The surface this nanobody covers on acylphosphatase from Leuconostoc is made of two glycine-containing loops and the helical residues beside them. It offers exposed backbone, three aromatic side chains and an arginine.

The target sequence is: MKSYQVNVFGIVQGVGFRWFAQQTARTYHIVGWVKNESNGSVLMHIQGKETDIIDFIATIQQGTGFSRVDKIIKEVIIPFDANSFAIR

The starting nanobody is: QVKLEESGGGLVQAGRSLRLSCAASEHLSNLFAVGWFRQAPGKERESVAVIVIIDGSISYADSVKGRFTISRDNAKKTLYLQMNSLKPEDTAVYYCAAASRRSLSEASWGQGTQVTVSS

A model of the two together, with the target as the first chain:
């Protein structure tokens, strides 16, 4: 189990990206949360198996047909308690 | 794949209105999201207005808030963009787009309709 803060930059707000992140998290058994940031980015805390996190990030990088992901910053964080992936 | 056909574009004087329509080949309620995008010469395509069908939320670009309204008629499988108080900077090709629930990385795009706003 690994825990990360993930910040996604690009055309990622107002295009259903947080819902996309939530569905992707369900697919790869990721827990945590996602929210929009005032600087136009999307911020997540994610926790799961390292292999699942790799697949989650790869899918997030692809984005949706409405989004464009320009940059992802991933940083290790301390473990947290969660049993779902919430949109904030 | 859903097919999309835009109509309603044209040449219009600043301050006037246009209504764009987009006919879809399937029910909009079956989609993840639908919206209007635009691309001006020499610029990247940008989102104008999006309905995320899954949660019902609507988002507008800051440059069109208060002037443009996205709406839909599910019975007619049609998406609309009401564009009021048009400005020369709204000049662009406008595209209707739909994102599939079956593959979230895929989107269908119309061929576009030109909107030209003259002073």
């Amino acid at each position: 189990m690994k825990s990360y803060q993930v910040n996604v930059f690009g055309i990622v707000q107002g295009v259903g990206f947080r819902w996309f992140a939530q569905q992707t998290a369900r697919t790869y058994h990721i827990v945590g949360w996602v929210k929009n940031e005032s600087n136009g980015s999307v911020l997540m805390h994610i926790q799961g198996k390292e292999t699942d996190i790799i697949d989650f990030i790869a899918t997030i990088q692809q984005g949706t047909g409405f989004s464009r992901v320009d940059k992802i910053i991933k940083e290790v964080i301390i473990p947290f308690d969660a049993n779902s992936f919430a949109i904030r | 794949q859903v097919k999309l056909e835009e109509s309603g574009g044209g040449l219009v004087q600043a301050g006037r209105s246009l209504r764009l329509s987009c006919a879809a080949s399937e029910h909009l309620s079956n989609l993840f999201a639908v919206g209007w995008f635009r691309q001006a010469p020499g610029k990247e395509r940008e989102s104008v207005a999006v309905i995320v069908i899954i949660d019902g939320s609507i988002s507008y670009a800051d440059s069109v808030k208060g002037r443009f309204t996205i709406s839909r008629d599910n019975a007619k499988k049609t998406l609309y963009l009401q564009m009021n108080s048009l400005k020369p900077e709204d000049t662009a090709v406008y595209y209707c787009a739909a994102a599939s629930r079956r593959s979230l990385s895929e989107a269908s795009w119309g061929q576009g309709t030109q909107v030209t706003v003259s002073s």

Residues are numbered sequentially along each chain, without an antibody numbering scheme. Nothing here has been tested at the bench: the structures and all effects on binding come from a model. Each candidate carries one script-chosen edit to the baseline, meaning the best binder so far.

Problem: What does A99->W do in CDR3, the binder's third binding loop?

Solution: Predicted affinity falls sharply. The alanine rests against target F66, whereas the tryptophan version cannot be placed on the target with confidence. The double ring may simply be too big, though there are no reliable contacts to confirm this.

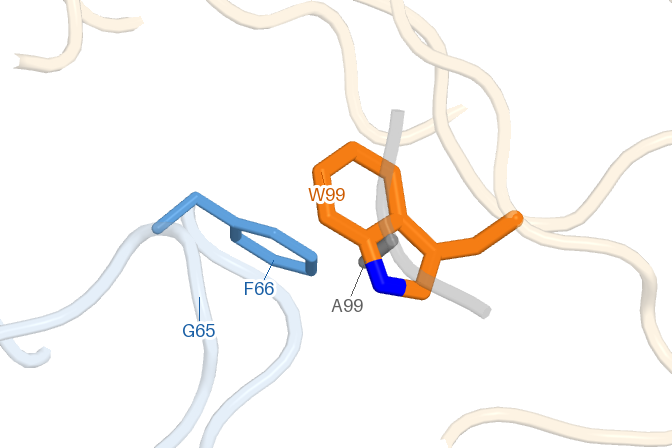
The A99->W edit, with the old side chain in gray, the new one in orange, and target G65 and F66 in blue. Dashes in these pictures mark polar contacts in a single prediction; some don't hold up in repeat predictions, and the text doesn't count them.

Problem: How does A99->L fare at the same position?

Solution: Predicted affinity rises, and L99 enters the baseline. Leucine keeps the contact with target F66 and adds neighboring G65, although binder F32 loses target G16. Glycine leaves its backbone accessible, and a medium-sized nonpolar side chain probably covers surface that alanine cannot reach.

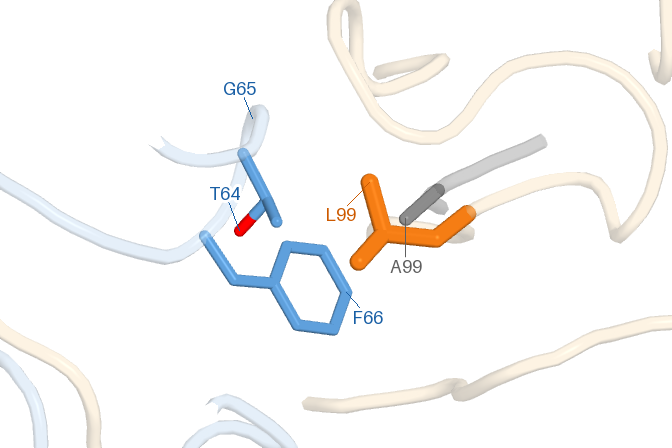
A99->L beside target T64, G65 and F66.

Problem: What follows from S105->Y, further along CDR3?

Solution: Predicted affinity is about the same, so serine stays. Tyrosine preserves the backbone hydrogen bond to target G65 and adds contact with target F20 and Q62. Touching more of the target does not automatically improve a design.

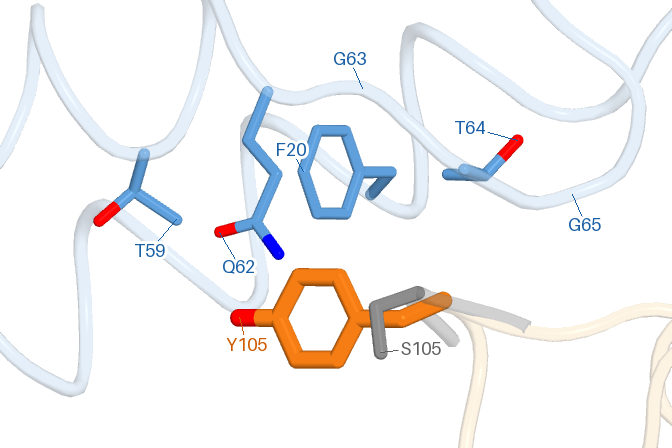
S105->Y with target F20 and the stretch from Q62 to G65.

Problem: And what about S105->T?

Solution: The predicted effect is again neutral, and the baseline stands. Threonine only brushes target Q62 through G65, and this position's backbone hydrogen bond to G65 disappears. That particular bond seems to be dispensable here.

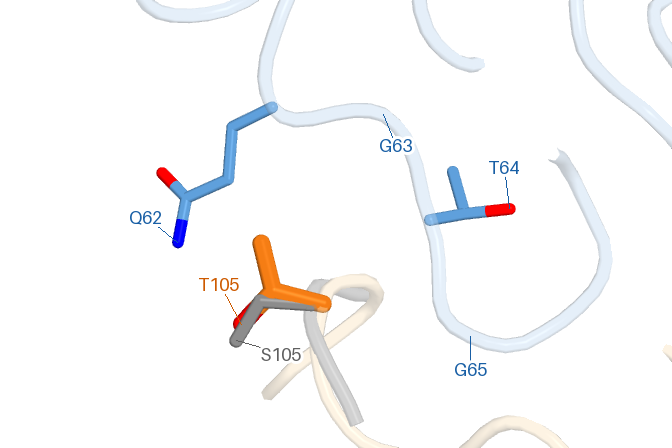
S105->T near target Q62, G63, T64 and G65.

Problem: How does the design respond to A97->L at the base of CDR3?

Solution: Predicted affinity decreases, and alanine is kept. Both side chains touch target F66. With leucine, binder V52 gains target G16 while binder S105 loses its bond to target G65, which suggests that the extra bulk nudges the interface out of its preferred fit.

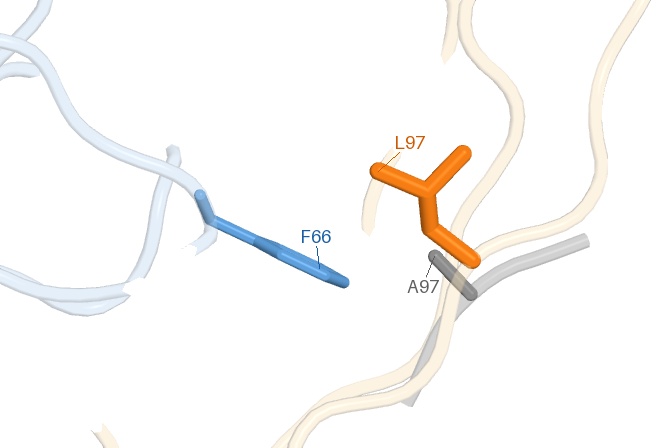
A97->L next to target F66.

Problem: What happens when L99->G removes a CDR3 side chain?

Solution: The predicted effect is negative, so L99 remains. Leucine covers target G65 and F66, while glycine hardly reaches F66. Elsewhere, some contacts with target G16 and W19 appear, while binder D55 loses W19 and binder S105 loses its hydrogen bond. Lost packing and a looser loop are both plausible costs.

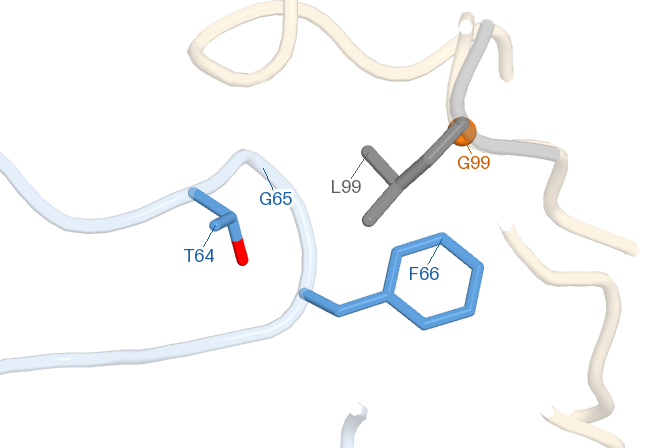
L99->G alongside target T64, G65 and F66.

Problem: What does a proline do in CDR3, through L104->P?

Solution: Predicted affinity increases, and P104 is carried forward. Proline gives up leucine's contact with target T64 but retains target F20 and the backbone hydrogen bond to G65. Binder F32 now reaches target G16 and F20, and the backbone of binder R101 bonds to target Q23. Proline restricts backbone rotation, so it may hold the loop in a shape that suits this surface.

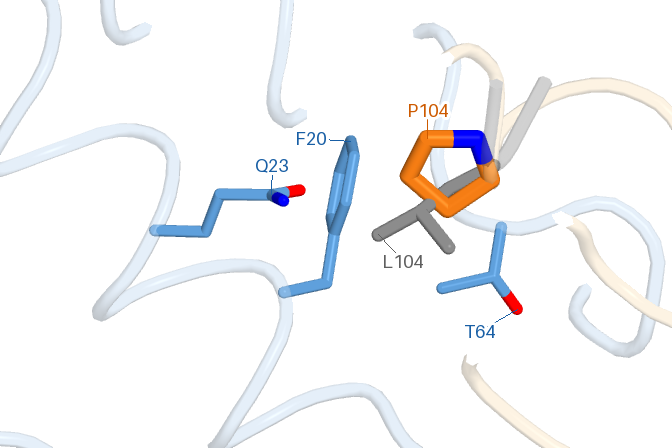
L104->P with target F20, Q23 and T64.

Problem: How does F32->V in CDR1 turn out?

Solution: It is favored by the calculation and joins the baseline. Phenylalanine touches target G16, W19 and F20, while valine touches only W19. Around it, binder V52 gains target G14, binder R101 settles against W19, and binder D55 leaves W19 for a salt bridge with target R18. The bridge between binder E44 and target R68 is lost. The smaller side chain may give its neighbors room to find better partners.

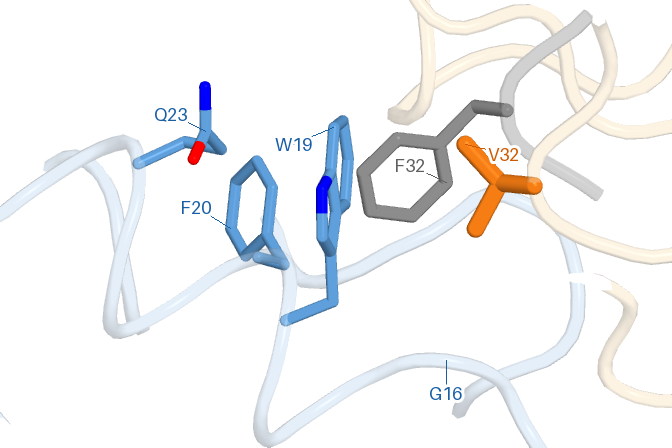
F32->V among target G16, W19, F20 and Q23.

Problem: What comes of A33->I, one residue along?

Solution: Predicted affinity falls steeply, and A33 stays. Alanine touches only target F66. Isoleucine also reaches target G16 and W19, but the whole binder shifts. Although some contacts form, binder V50 loses F66, binder V52 loses target G14, and the salt bridge to target R18 breaks. The branched side chain appears to act as a wedge.

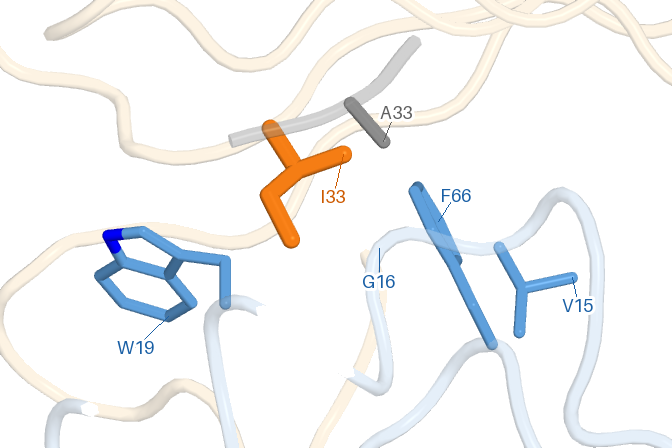
A33->I with target V15, G16, W19 and F66.

Problem: What is the effect of I54->L in CDR2?

Solution: The edit is disfavored by the calculation and dropped. Both residues lie against target W19, so the contacts do not explain the difference. Since they are isomers, the position of the branch may matter.

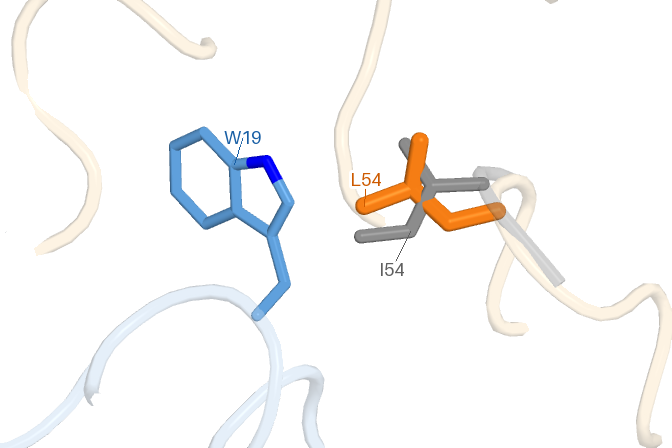
I54->L beside target W19.

Problem: What happens if P104->L restores the original residue in the current baseline?

Solution: The predicted effect is strongly negative, and proline stays. By now P104 lies against both target W19 and F20, whereas leucine keeps only the backbone bond to target G65. Binder V52, R101 and S105 also lose their respective contacts with target G14, W19 and G63. This fits the idea that proline organizes the interface around it.

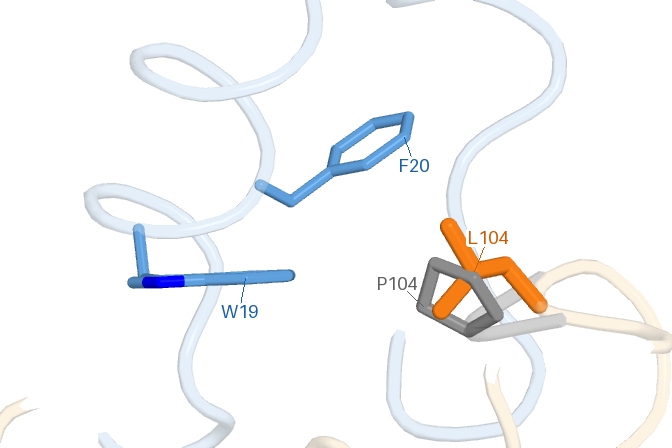
P104->L next to target W19 and F20.

Problem: How does the polar swap L99->N play out in CDR3?

Solution: Predicted affinity decreases greatly, so leucine is retained. It spans target T64, G65 and F66 in this baseline, while asparagine holds only F66, and binder D55 loses its bridge to target R18. The two side chains are similar in size, but an amide is probably costly to bury here without hydrogen-bond partners.

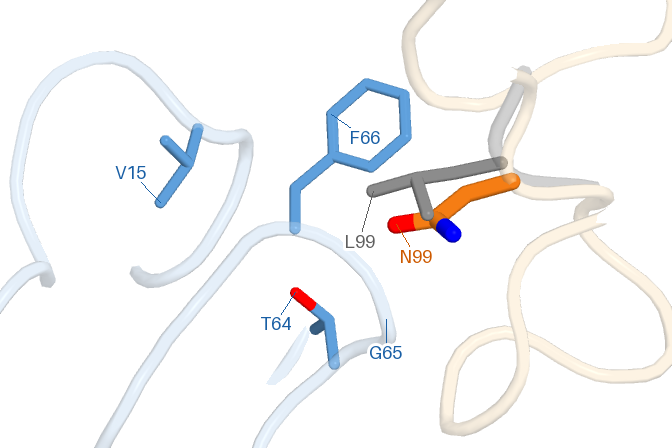
L99->N with target V15, T64, G65 and F66.

Problem: What does an aromatic ring bring to CDR3 in P104->F?

Solution: Predicted affinity falls a long way, leaving the baseline as it is. Phenylalanine preserves the contacts with target W19 and F20 and the bond to G65. However, binder V52, L99 and R101 lose target G14, T64 and W19, respectively. With leucine also behind proline, loop shape looks more important here than hydrophobic bulk.

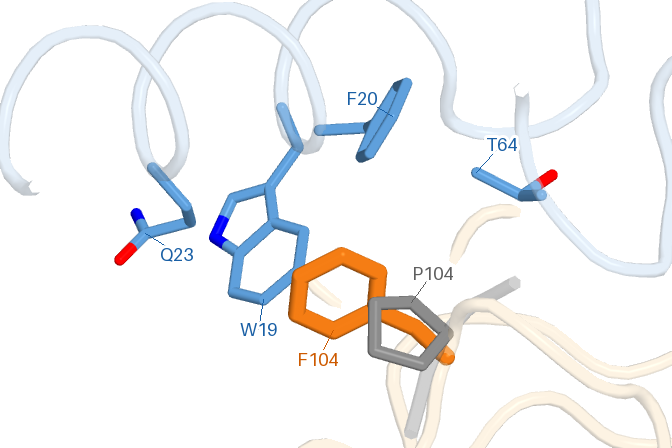
P104->F among target W19, F20, Q23 and T64.

Problem: What changes when D55->E lengthens an acidic side chain in CDR2?

Solution: Predicted affinity holds roughly steady, and D55 remains. Either acid forms a salt bridge with target R18, whose long, flexible side chain can presumably accommodate both lengths.

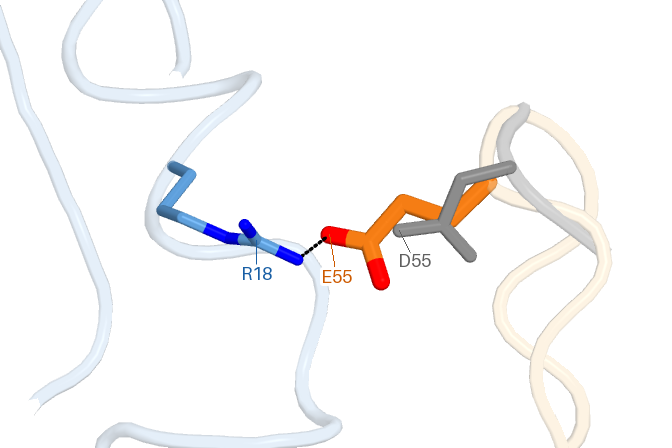
D55->E beside target R18.

Problem: Where does A98->M in CDR3 leave the design?

Solution: The predicted effect is negligible, and the edit is not kept. Alanine and methionine both merely graze target F66. Unlike its two neighbors, this position probably directs its side chain away from the interface.

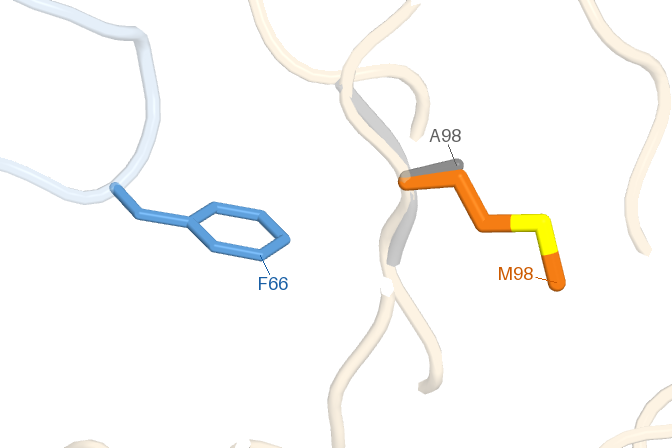
A98->M near target F66.

Problem: How is S59->L in CDR2 received?

Solution: Predicted affinity decreases, so serine stays. It makes only glancing contact with target G14, and leucine does little more with target Q13 and G14. The contacts say little about why, but a greasy side chain at this rim may remain mostly exposed to water.

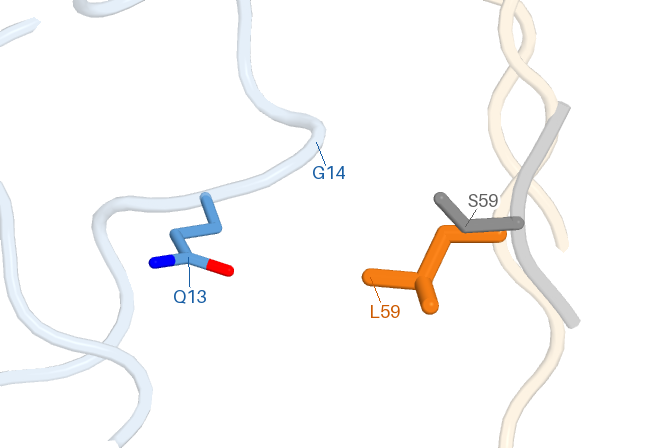
S59->L with target Q13 and G14.

Problem: What results from V52->N, also in CDR2?

Solution: It is heavily disfavored by the calculation, and valine is retained. V52 sits against target G14, whereas asparagine only skims target G16. This glycine-rich loop seems better matched by a compact nonpolar group than by an amide that finds no hydrogen bond to it.

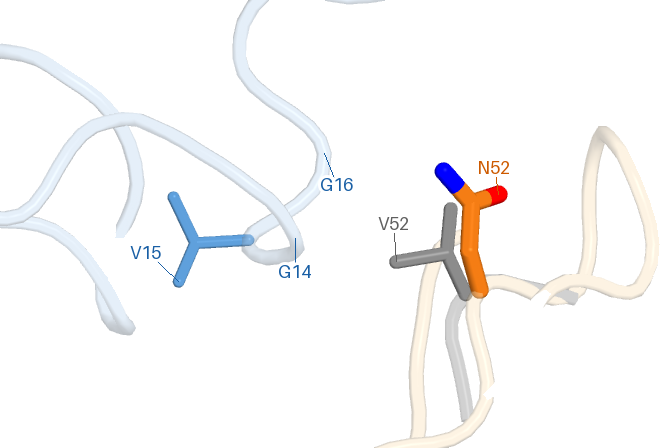
V52->N alongside target G14, V15 and G16.

Problem: What does R101->G do in CDR3?

Solution: The predicted effect is negative, and arginine stays. Its side chain lies against target W19, which glycine scarcely reaches. Arginine's long chain and flat, charged tip both suit aromatic rings, so losing that cover is a likely cause, perhaps along with added loop flexibility.

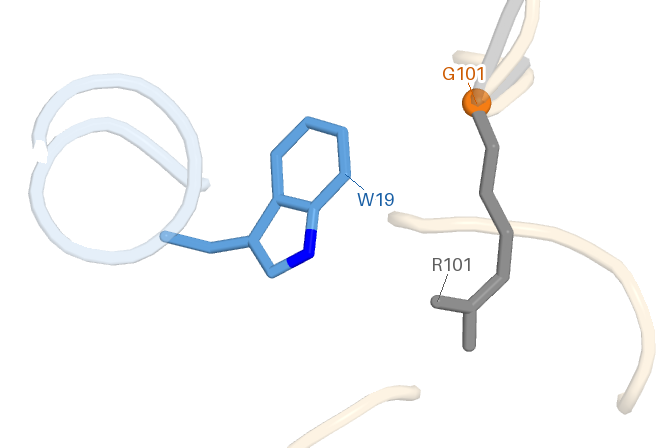
R101->G next to target W19.

Problem: How does I54->V in CDR2 compare with the baseline?

Solution: Predicted affinity rises, and V54 is adopted. Valine touches target W19 just as isoleucine does, so the contacts alone give no reason. Both branch next to the backbone, unlike the disfavored leucine, and valine may offer that shape with less crowding.

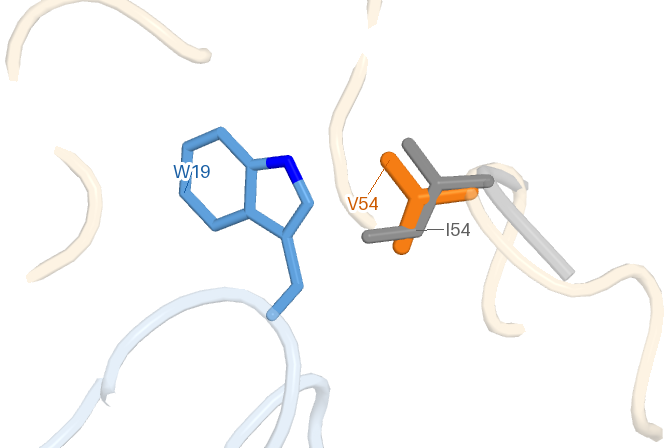
I54->V beside target W19.

The best design overall carries F32->V/I54->V/A99->L/L104->P. Its predicted affinity is far above that of the starting nanobody, and its interface is modelled with confidence.

Its sequence is: QVKLEESGGGLVQAGRSLRLSCAASEHLSNLVAVGWFRQAPGKERESVAVIVIVDGSISYADSVKGRFTISRDNAKKTLYLQMNSLKPEDTAVYYCAALSRRSPSEASWGQGTQVTVSS

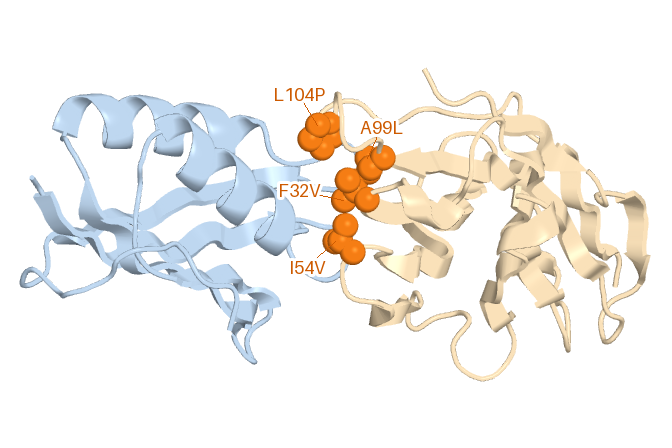
The final complex, with the target in pale blue, the binder in pale orange, and the side chains that differ from the start as orange spheres.

What the predictions favor on this target is a close fit around two aromatic patches. Target F66 is surrounded by binder A33, F37, V50, A97, L99 and A107. Positions 33 and 97 do better as alanine than with the larger residues tried. Position 99 does best with leucine, which extends over target T64 and G65, and worse with smaller, polar or much bulkier side chains.

At the other patch, target W19 is covered by binder V32, V54, R101 and P104, with P104 also meeting target F20 and bonding to the backbone of target G65. Here the calculation prefers compact valines at 32 and 54, arginine over glycine at 101, and proline at 104. Nearby, it favors a nonpolar V52 against the target's G14 to G16 loop and accepts either acid at 55 opposite target R18.

The predictions argue against crowding F66, putting asparagine at binder positions 52 or 99, and trading the proline for a larger hydrophobic residue. Extra bulk at the margins brings no predicted gain at binder positions 98 and 105, and a loss at 59.